# Reading a nanobody interface on a class IV adenylate cyclase

The target is class IV adenylate cyclase from Candidatus Moranbacteria bacterium, possibly one domain of it, and the binder is a nanobody.

Target sequence: MNKVEIEKKYLIKGKNTAKIIKKLTCLGASHVEDIKQTDVYFNTPKRSSLSSKECLRIRTINNKIFEITYKPPTAENHQSSNFFAKQEINLSVDSAKMAEVVLLSIGCKIITKVEKNRKCFRLDKFEIFLDNVKGAGMFLEVETIDYPKNTFTRLMEIETIVASLGINSADVESKPYRDLVMEEK

Starting nanobody: QVQLVESGGGLVQPGGSLRLSCAASGILFGAISVGWYRQAPGKQRELVARSLPKGVTLYADSVKGRFTISRDNDKSTVYLQMNSLKPEDTAVYYCNIVLPTPDPDDVTPSWGQGTQVTVSS

Here is the predicted structure of the unmutated complex.
Amino acid sequence: MNKVEIEKKYLIKGKNTAKIIKKLTCLGASHVEDIKQTDVYFNTPKRSSLSSKECLRIRTINNKIFEITYKPPTAENHQSSNFFAKQEINLSVDSAKMAEVVLLSIGCKIITKVEKNRKCFRLDKFEIFLDNVKGAGMFLEVETIDYPKNTFTRLMEIETIVASLGINSADVESKPYRDLVMEEK
Amino acid sequence: QVQLVESGGGLVQPGGSLRLSCAASGILFGAISVGWYRQAPGKQRELVARSLPKGVTLYADSVKGRFTISRDNDKSTVYLQMNSLKPEDTAVYYCNIVLPTPDPDDVTPSWGQGTQVTVSS
Repeated sequence: MNKVEIEKKYLIKGKNTAKIIKKLTCLGASHVEDIKQTDVYFNTPKRSSLSSKECLRIRTINNKIFEITYKPPTAENHQSSNFFAKQEINLSVDSAKMAEVVLLSIGCKIITKVEKNRKCFRLDKFEIFLDNVKGAGMFLEVETIDYPKNTFTRLMEIETIVASLGINSADVESKPYRDLVMEEK
Repeated sequence: QVQLVESGGGLVQPGGSLRLSCAASGILFGAISVGWYRQAPGKQRELVARSLPKGVTLYADSVKGRFTISRDNDKSTVYLQMNSLKPEDTAVYYCNIVLPTPDPDDVTPSWGQGTQVTVSS
């Protein structure tokens, strides 16, 4: 049984990031790092039935780490694997520019670019991210990795943590940053 | 207005157990977040465990599997069961309360006075 990423994302209304950071600290979260992240998203021409469930991107982290990421669709009708919500295949590369050339040469096309500044925190088994996403706004993500059988429990725990930060559950955002950035255009 | 009293500390041998209690008064207990922290000499205060509403519990990696936080809302008390104690667990243990609010100016963490735990042969 493969582990899955269990996550929720919330829109942060207004400019109250400092208040959320203070509350995180009061709950005992540890600040881990700040990162600048640029994602360039691509379609795949042979899989032109591209849904919001498939992901191909080149990620740049702090202008130092470059990755190709592929996330296969989790709803591709495999009866024994209905719990693979966030499977990722990552390949480290030496150059984001050369990786882009490769993908373009085999027929992929750029869909959009997502730029964000991320503050990373750790609280128990949960990672908590405060994201400033260019063209989309401020968001909080809470995530953990566990077995699919624990998904309901982990989601309830995430909701409880988020409520303790003073974030309204109605502000949940189900769309990926890729889609949010595209809607702003 | 909120009073926190820690108890249950003491001297114990490695591998032993202790149960800490944090009794709170003057507050509606079921809706609050109660945490246990510890501070060893020369170190910063660090989270050990936290009890959130709806039975949600959080632990530091260093204590996971050895310590258990629980609460009794009727007695307004939070417990920390500490098993398999190690010399590295020697510290003053404090409890605190954090209320769920979006405005940090409306909430300050309330701390107790602390209880000493010493693990030595």

Every structure and every effect on binding described here was computed, not measured in a lab. Residues are numbered sequentially along each chain, not by an antibody numbering scheme.

## CDR3 and CDR2 against the target

The starting nanobody was the first parent sequence, and L99R and T101V were both changes in its CDR3. L99 made a backbone hydrogen bond to the target's K23, while T101 only grazed the target's K23, L165 and G166. Relative to the parent sequence, L99R with T101V was predicted to make the interaction neither stronger nor weaker, so the parent stayed. R99 kept the backbone bond, V101 added another to K23, and the binder's D105 formed a salt bridge with the target's K19. A backbone bond can survive a change of side chain, which may be why even an arginine was tolerated near a lysine.

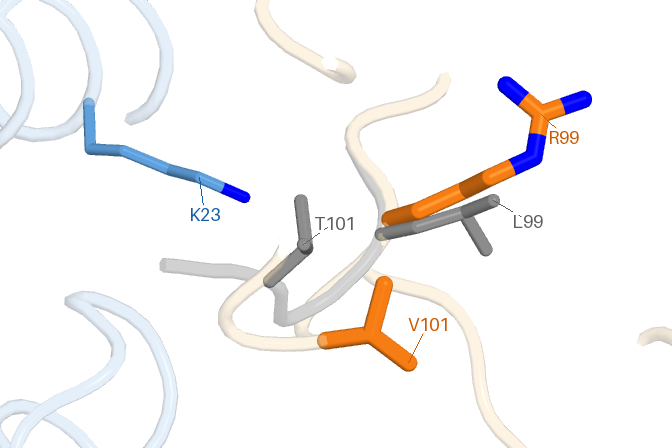
L99R and T101V near the target's K23, with the old side chains in gray, the new ones in orange and the target in blue. The close-ups each come from a single predicted structure, whose polar contacts are dashed; the text counts only contacts that most of the models share.

The next variant changed CDR2, combining K54R with L58Y. K54 had only slight contact with the target's T160. L58 was more involved, lying against the target's L123, D124 and F126. If K54R and L58Y were made together, binding to the target would probably be badly compromised. The model could not place this variant with confidence, so its contacts can't be read. K54R keeps the positive charge, whereas L58Y brings a polar hydroxyl to a largely nonpolar spot; that may have hurt, though the pair was never separated.

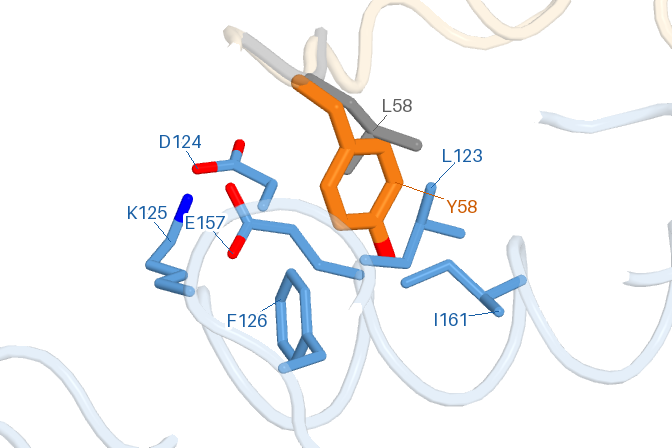
L58Y laid onto the parent's pose, with the target's L123, D124, K125, F126, E157 and I161.

V56L, in CDR2, was then paired with P109E, near the end of CDR3. V56 touched the target's E157 and T160, and P109 sat against its C26. Predicted effect on affinity, V56L with P109E: beneficial, and both mutations were carried forward. L56 kept the old contacts and added the target's I161, while E109 stayed against C26 and was joined there by the binder's V107. Some contacts went: L52 left I161, V98 left L27, and L99 lost its backbone bond to K23. Leucine's extra length probably helped it reach I161, but the gain belongs to the pair.

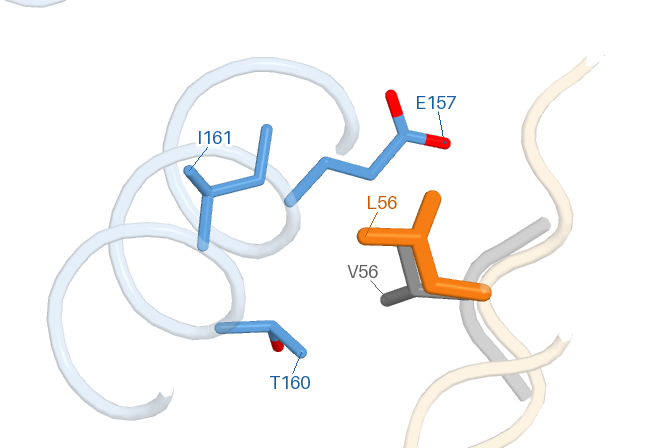
V56L with the target's E157, T160 and I161.

## The CDR2 face and its CDR3 neighbours

T57I and V98S came next. T57, in CDR2, just reached the target's D124, and V98, in CDR3, had light contact with its C26. The T57I and V98S pair was predicted to severely compromise affinity for the target, and the parent sequence was kept. No reliable pose came out, so there are no new contacts to compare. Serine is smaller and more polar than valine, which may suit the surface around C26 poorly, but T57I could equally be responsible.

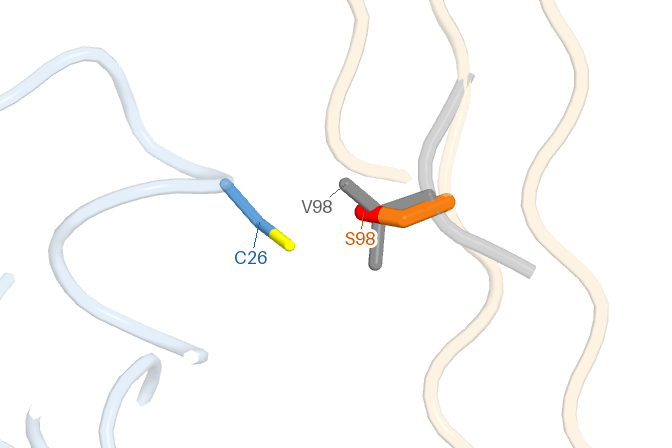
V98S laid onto the parent's pose, with the target's C26.

Another variant joined L58V in CDR2 to P104I in CDR3. L58 still lay against the target's L123, D124 and F126, and P104 made a backbone hydrogen bond to the target's K23. The binder with L58V and P104I was predicted to be a far weaker hit than the parent sequence, and it was set aside. Its position on the target was too uncertain to interpret. Valine is nonpolar like leucine but shorter, so it may have filled the site less well. The part played by P104I is unknown.

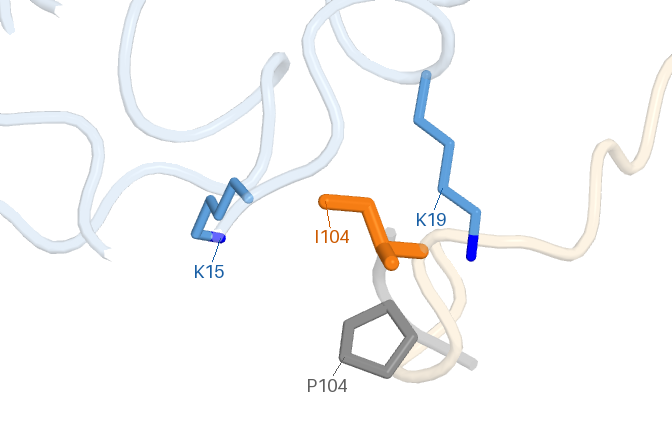
P104I laid onto the parent's pose, with the target's K15 and K19.

R50T and T57K were both in CDR2. R50's side chain hydrogen-bonded to the backbone of the target's C26 and L27 and also lay against L27; T57 remained at the edge of D124. In silico, affinity with R50T and T57K declined sharply relative to the parent sequence, which therefore stood. The modelled complex was not dependable enough to show what replaced those contacts. Threonine is much shorter than arginine, so lost reach is one possible reason. T57K placed a positive charge near the negative D124, yet that apparent match did not rescue the pair.

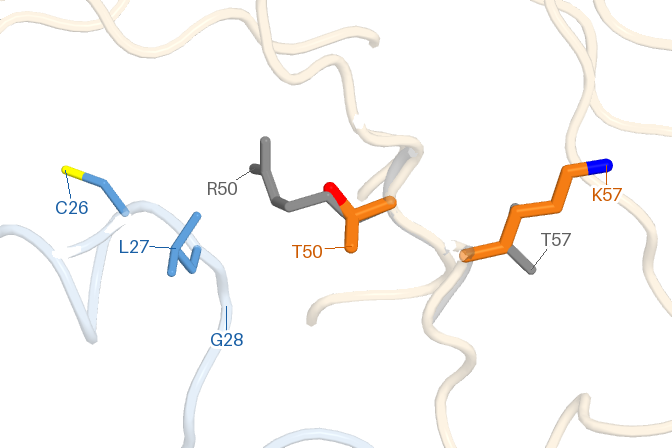
R50T and T57K laid onto the parent's pose, with the target's C26, L27 and G28.

R50 was tested again with R50S, this time beside L58F. The parent contacts were as before: R50 on the target's C26 and L27, L58 on its L123, D124 and F126. If R50S and L58F were made, predicted binding would probably be about unchanged, so neither was adopted. The whole pose shifted. S50 kept a hydrogen bond to the backbone of L27, and F58 held L58's contacts while adding the target's I161. The binder's S33 gained a hydrogen bond to S164, but Y59 lost its bond to D124 and D61 its salt bridge with R122. Phenylalanine is large and nonpolar, which probably let it stand in for leucine.

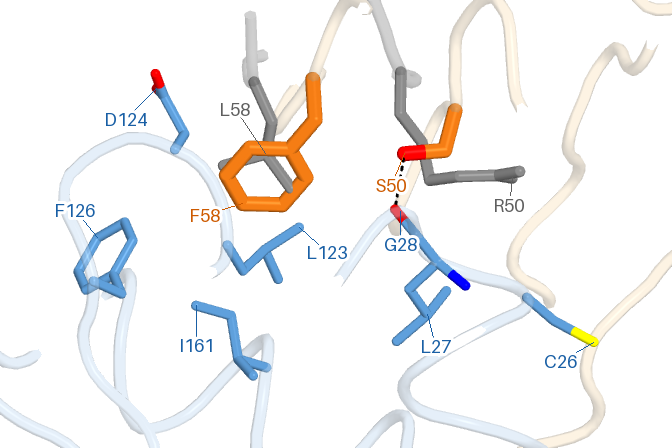
R50S and L58F with the target's C26, L27, G28, L123, D124, F126 and I161.

L52F in CDR2 was combined with D105E in CDR3. L52 rested against the target's T160, and D105 lightly touched its K19 and K23. Predicted effect on affinity, L52F with D105E: detrimental, so the parent sequence was retained. Yet both new residues gained contacts. F52 reached the target's L27, T160, I161 and S164, and E105 met G14, N16 and K19 and hydrogen-bonded to the backbone of K15 and N16. Meanwhile L58 left F126, Y59 lost its bond to D124, and D61 lost its salt bridge with R122. The larger side chains may have cost more at these neighbouring sites than they added.

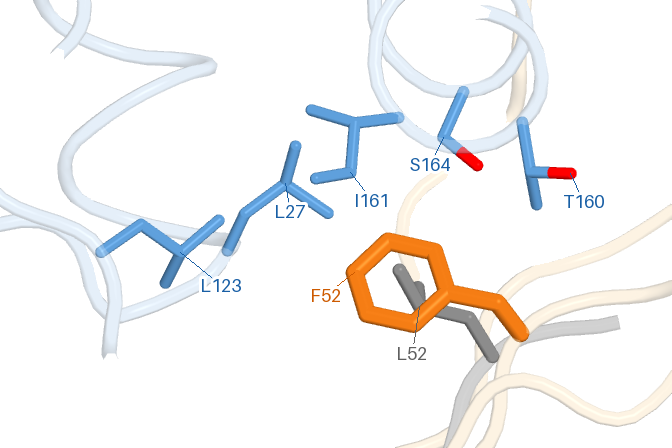
L52F with the target's L27, L123, T160, I161 and S164.

## CDR1

A31V and S33G both altered CDR1. A31 had no lasting contact with the target, and S33 only brushed its L27. The A31V and S33G pair was predicted to boost affinity for the target, and both became part of the parent sequence. Neither V31 nor G33 settled into a direct contact. Elsewhere, the binder's I32 came to rest against S164 and D106 against K19, while Y37 lost a bond to the backbone of G28 and L52 moved off T160. The contacts don't plainly explain the gain; an indirect effect on the loop is possible.

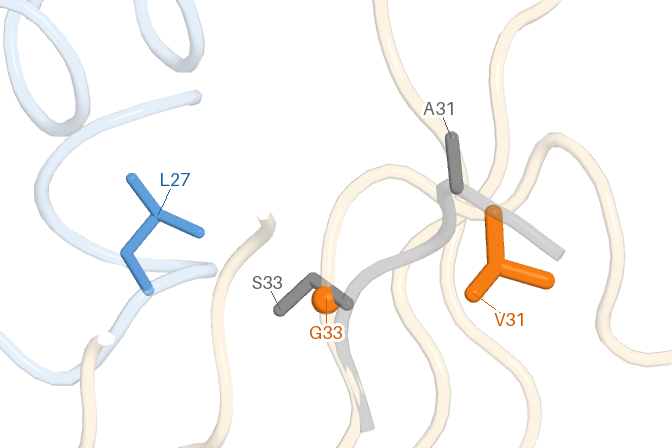
A31V and S33G with the target's L27.

## The acidic stretch of CDR3, with CDR2 alongside

R50K was paired with V107I in CDR3. R50 still bonded to the backbone of the target's C26 and L27, and V107 lay against K23 and C26 with a backbone hydrogen bond to K22. The binder with R50K and V107I was predicted to be a comparable hit to the parent sequence, which was kept. K50 held its bond to C26 but not the one to L27, though it still lay against L27. I107 kept all of V107's contacts, and D105 gained a backbone bond to K23. Both swaps were conservative, one keeping its charge and the other its nonpolar character, which fits the small effect.

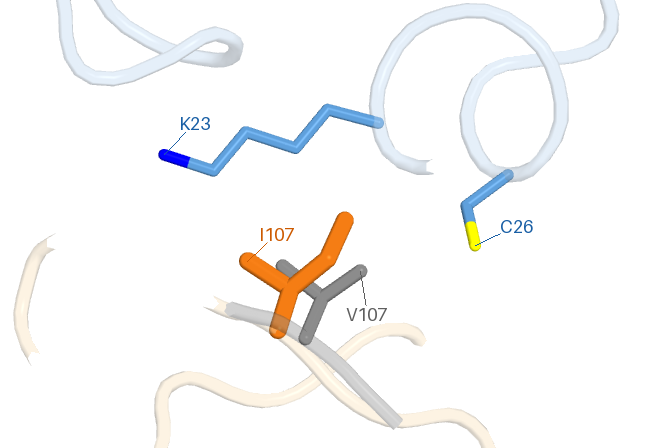
V107I with the target's K23 and C26.

D106N and V107R changed neighbouring CDR3 residues. D106 lay against the target's K19 and formed salt bridges with K19 and K22; V107 had the contacts just described. Relative to the parent sequence, D106N with V107R was predicted to make the interaction much weaker, and neither mutation was kept. No trustworthy placement emerged. Charge offers a likely reason: D106N removes a negative charge facing lysines, and V107R adds a positive one beside them.

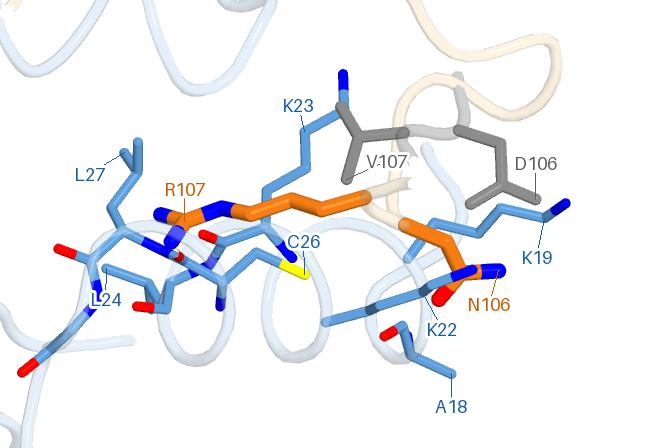
D106N and V107R laid onto the parent's pose, with the target's A18, K19, K22, K23, L24, C26, L27 and G28.

K54Y in CDR2 was joined by D106E in CDR3. K54 was still at the margin near the target's T160, and D106 still paired with K19 and K22. In silico, affinity with K54Y and D106E fell far below that of the parent sequence, which remained in place. The interface could not be modelled confidently. Glutamate keeps the negative charge but is longer than aspartate, so charge alone may not satisfy this position. K54Y may also have contributed.

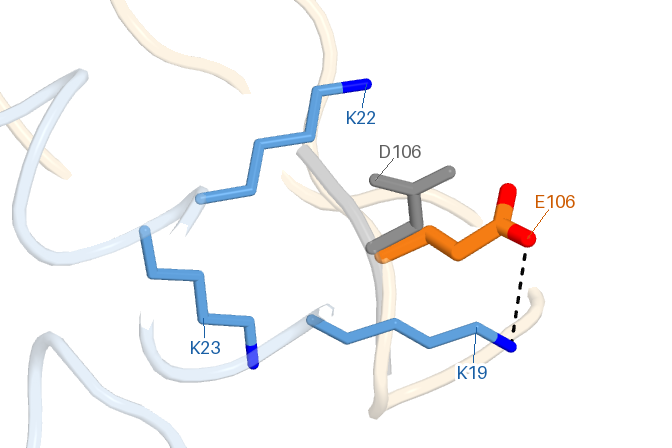
D106E with the target's K19, K22 and K23.

Next came K54G and L58I, both in CDR2. K54 had its same marginal contact with T160, and L58 its same contacts with the target's L123, D124 and F126. If K54G and L58I were made, binding would probably be heavily compromised, so the parent sequence stood. Once more, the predicted pose was too unsure to read. Isoleucine is as nonpolar as leucine but branches differently, so shape may matter here as well as polarity, unless the loss came from K54G.

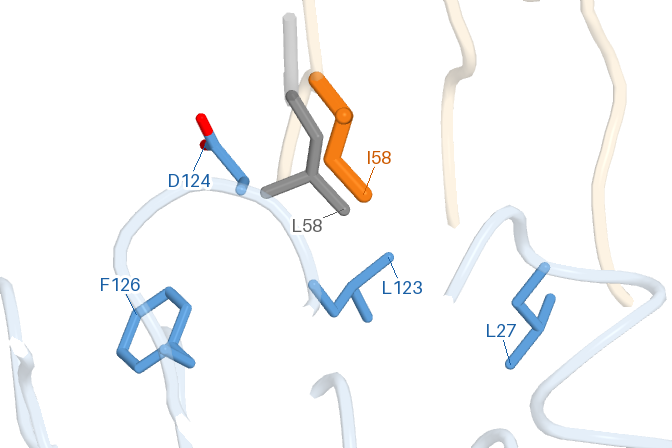
L58I with the target's L27, L123, D124 and F126.

L58R was then combined with D105L. L58 had not changed its contacts, and D105 lay at the edge of the target's K19 and K23. Predicted effect on affinity, L58R with D105L: strongly detrimental, and the parent sequence was kept. The model found no settled arrangement. Both changes look unfavorable: L58R puts a charge among nonpolar contacts, and D105L takes a negative charge away from lysines.

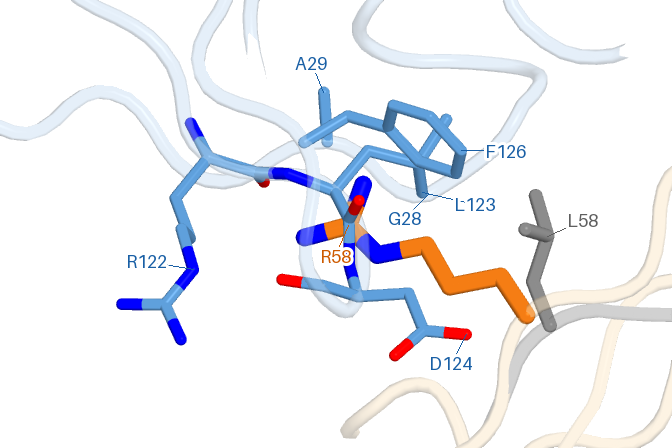
L58R laid onto the parent's pose, with the target's G28, A29, R122, L123, D124 and F126.

R50F and D105I removed a charge from each of two loops. R50 served the target's C26 and L27, and D105 again sat near K19 and K23. The R50F and D105I pair was predicted to greatly compromise affinity for the target, leaving the parent sequence as it was. The resulting complex was not clear enough to interpret. Phenylalanine's side chain cannot hydrogen-bond to the backbone as arginine's did, and isoleucine cannot offer the lysines a negative charge; either loss could matter.

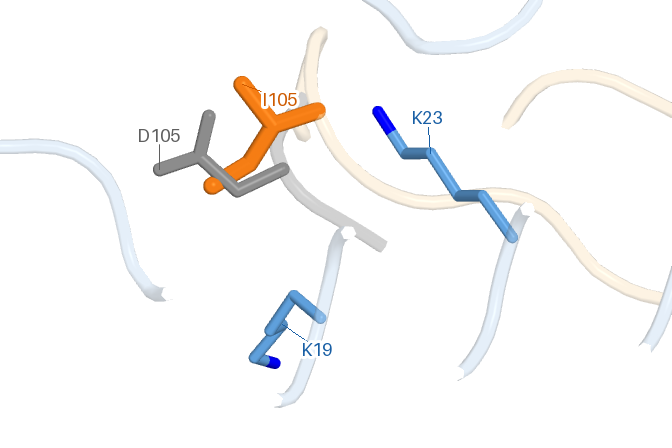
D105I laid onto the parent's pose, with the target's K19 and K23.

## The two ends of CDR3, and CDR2 between them

V98L and L99W sat side by side in CDR3. V98 lay against the target's C26, while L99 had no lasting contact. The binder with V98L and L99W was predicted to be a stronger hit than the parent sequence, and both mutations were carried forward. L98 kept C26 and added the target's L27, while W99 still had no steady contact. D105 gained a salt bridge with K15, though D106 lost its own with K22 and V107 its backbone bond to K22. The longer nonpolar side chain at 98 offers a plausible reason, but L99W was not tested apart from it.

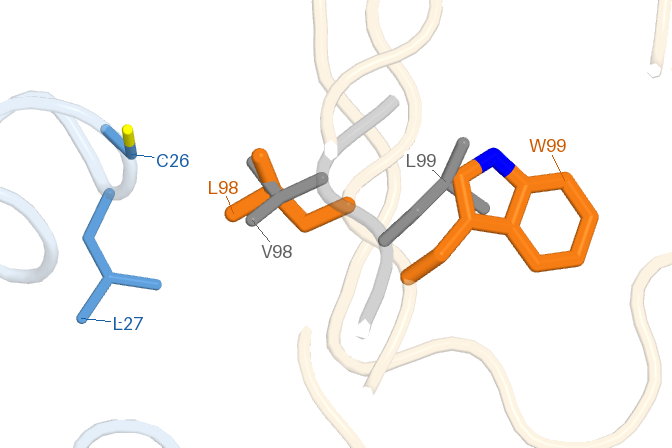
V98L and L99W with the target's C26 and L27.

P53L and L58D returned to CDR2. P53 just met the target's T160 and S164, and L58 lay against L123, D124 and F126. Relative to the parent sequence, P53L with L58D was predicted to make the interaction far weaker, so both were dropped. No firm pose was available for comparison. L58D sets a negative charge among nonpolar contacts and near the target's own D124, a likely source of trouble, though P53L came with it.

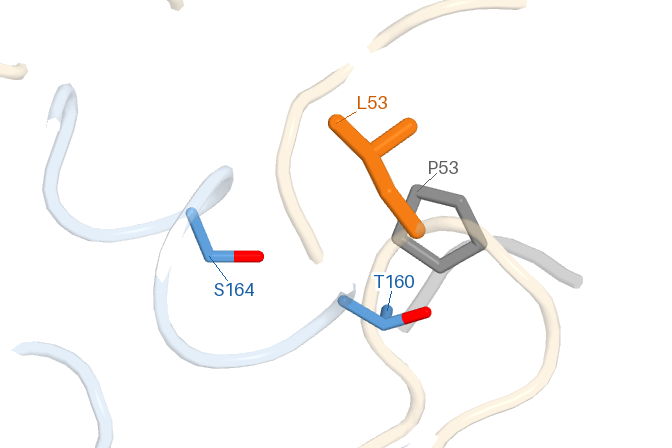
P53L laid onto the parent's pose, with the target's T160 and S164.

T57K appeared again, now with E109P, which restored the starting residue at 109. T57 was close to the target's D124 without firm contact, and E109 lay against C26. In silico, affinity with T57K and E109P dropped far below that of the parent sequence, which was left unchanged. The binding pose was again unresolved. The contacts don't say which mutation did the damage, but the starting nanobody had a modelled interface with P109, so proline there is not enough by itself to prevent one.

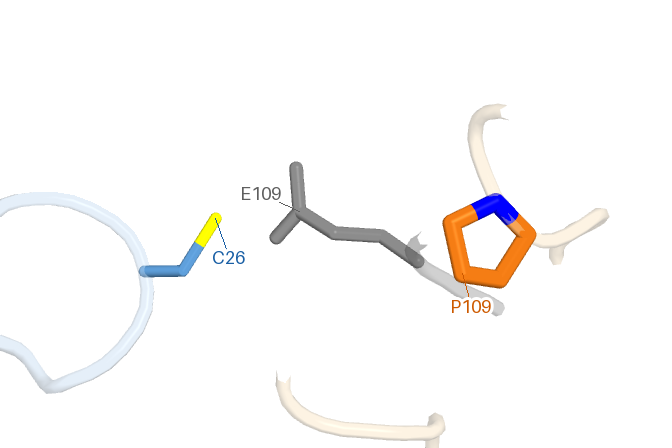
E109P with the target's C26.

The best design overall was therefore the parent that took on V98L and L99W, which also carried V56L, P109E, A31V and S33G. It was predicted to bind far better than the starting nanobody.

Final nanobody: QVQLVESGGGLVQPGGSLRLSCAASGILFGVIGVGWYRQAPGKQRELVARSLPKGLTLYADSVKGRFTISRDNDKSTVYLQMNSLKPEDTAVYYCNILWPTPDPDDVTESWGQGTQVTVSS

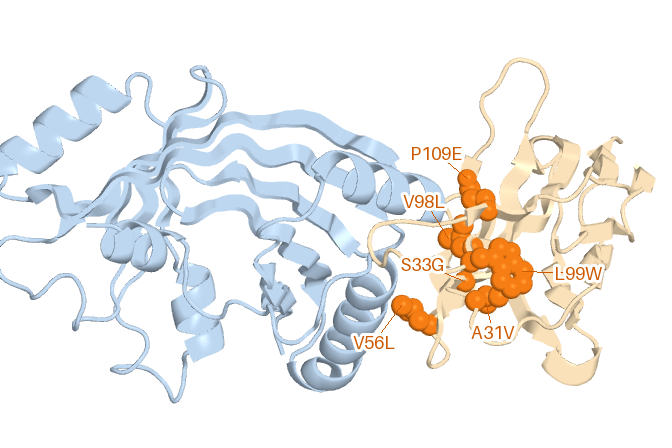
The whole final complex, with the target in pale blue, the binder in pale orange and the side chains that differ from the start as orange spheres.

## What this target wants from a binder

The predictions favor a nonpolar CDR2 surface. Position 58 faces the target's L123, D124 and F126, and leucine is the safest choice there. Phenylalanine was tolerated alongside R50S, while variants with tyrosine, valine, isoleucine, arginine or aspartate all fared far worse, each with a second mutation. Leucine at 56 suits E157, T160 and I161.

Position 50 favors a side chain that can hydrogen-bond to the backbone of C26 and L27. Arginine did this in the final design, and lysine and serine held their ground in pairs. Threonine and phenylalanine appeared only in much weaker pairs, so polarity alone is no guarantee.

In CDR3, leucine at 98 and a nonpolar residue at 107 fit the surface around C26. Facing the target's K15, K19, K22 and K23, the predictions favor keeping aspartate at 105 and 106. Their replacements, even glutamate, came only in weaker variants, though always with a partner. Glutamate at 109 belongs to the best design, but its own contribution was never isolated.

At the edges, Y59 and K64 engage D124, and D61 pairs with R122; these contacts are worth preserving. The predictions advise against charge at 58, added positive charge beside the lysines, and changes at 54 or 57, which never appeared in an improved variant. Above all, a new contact is worth little if it costs the neighbouring ones.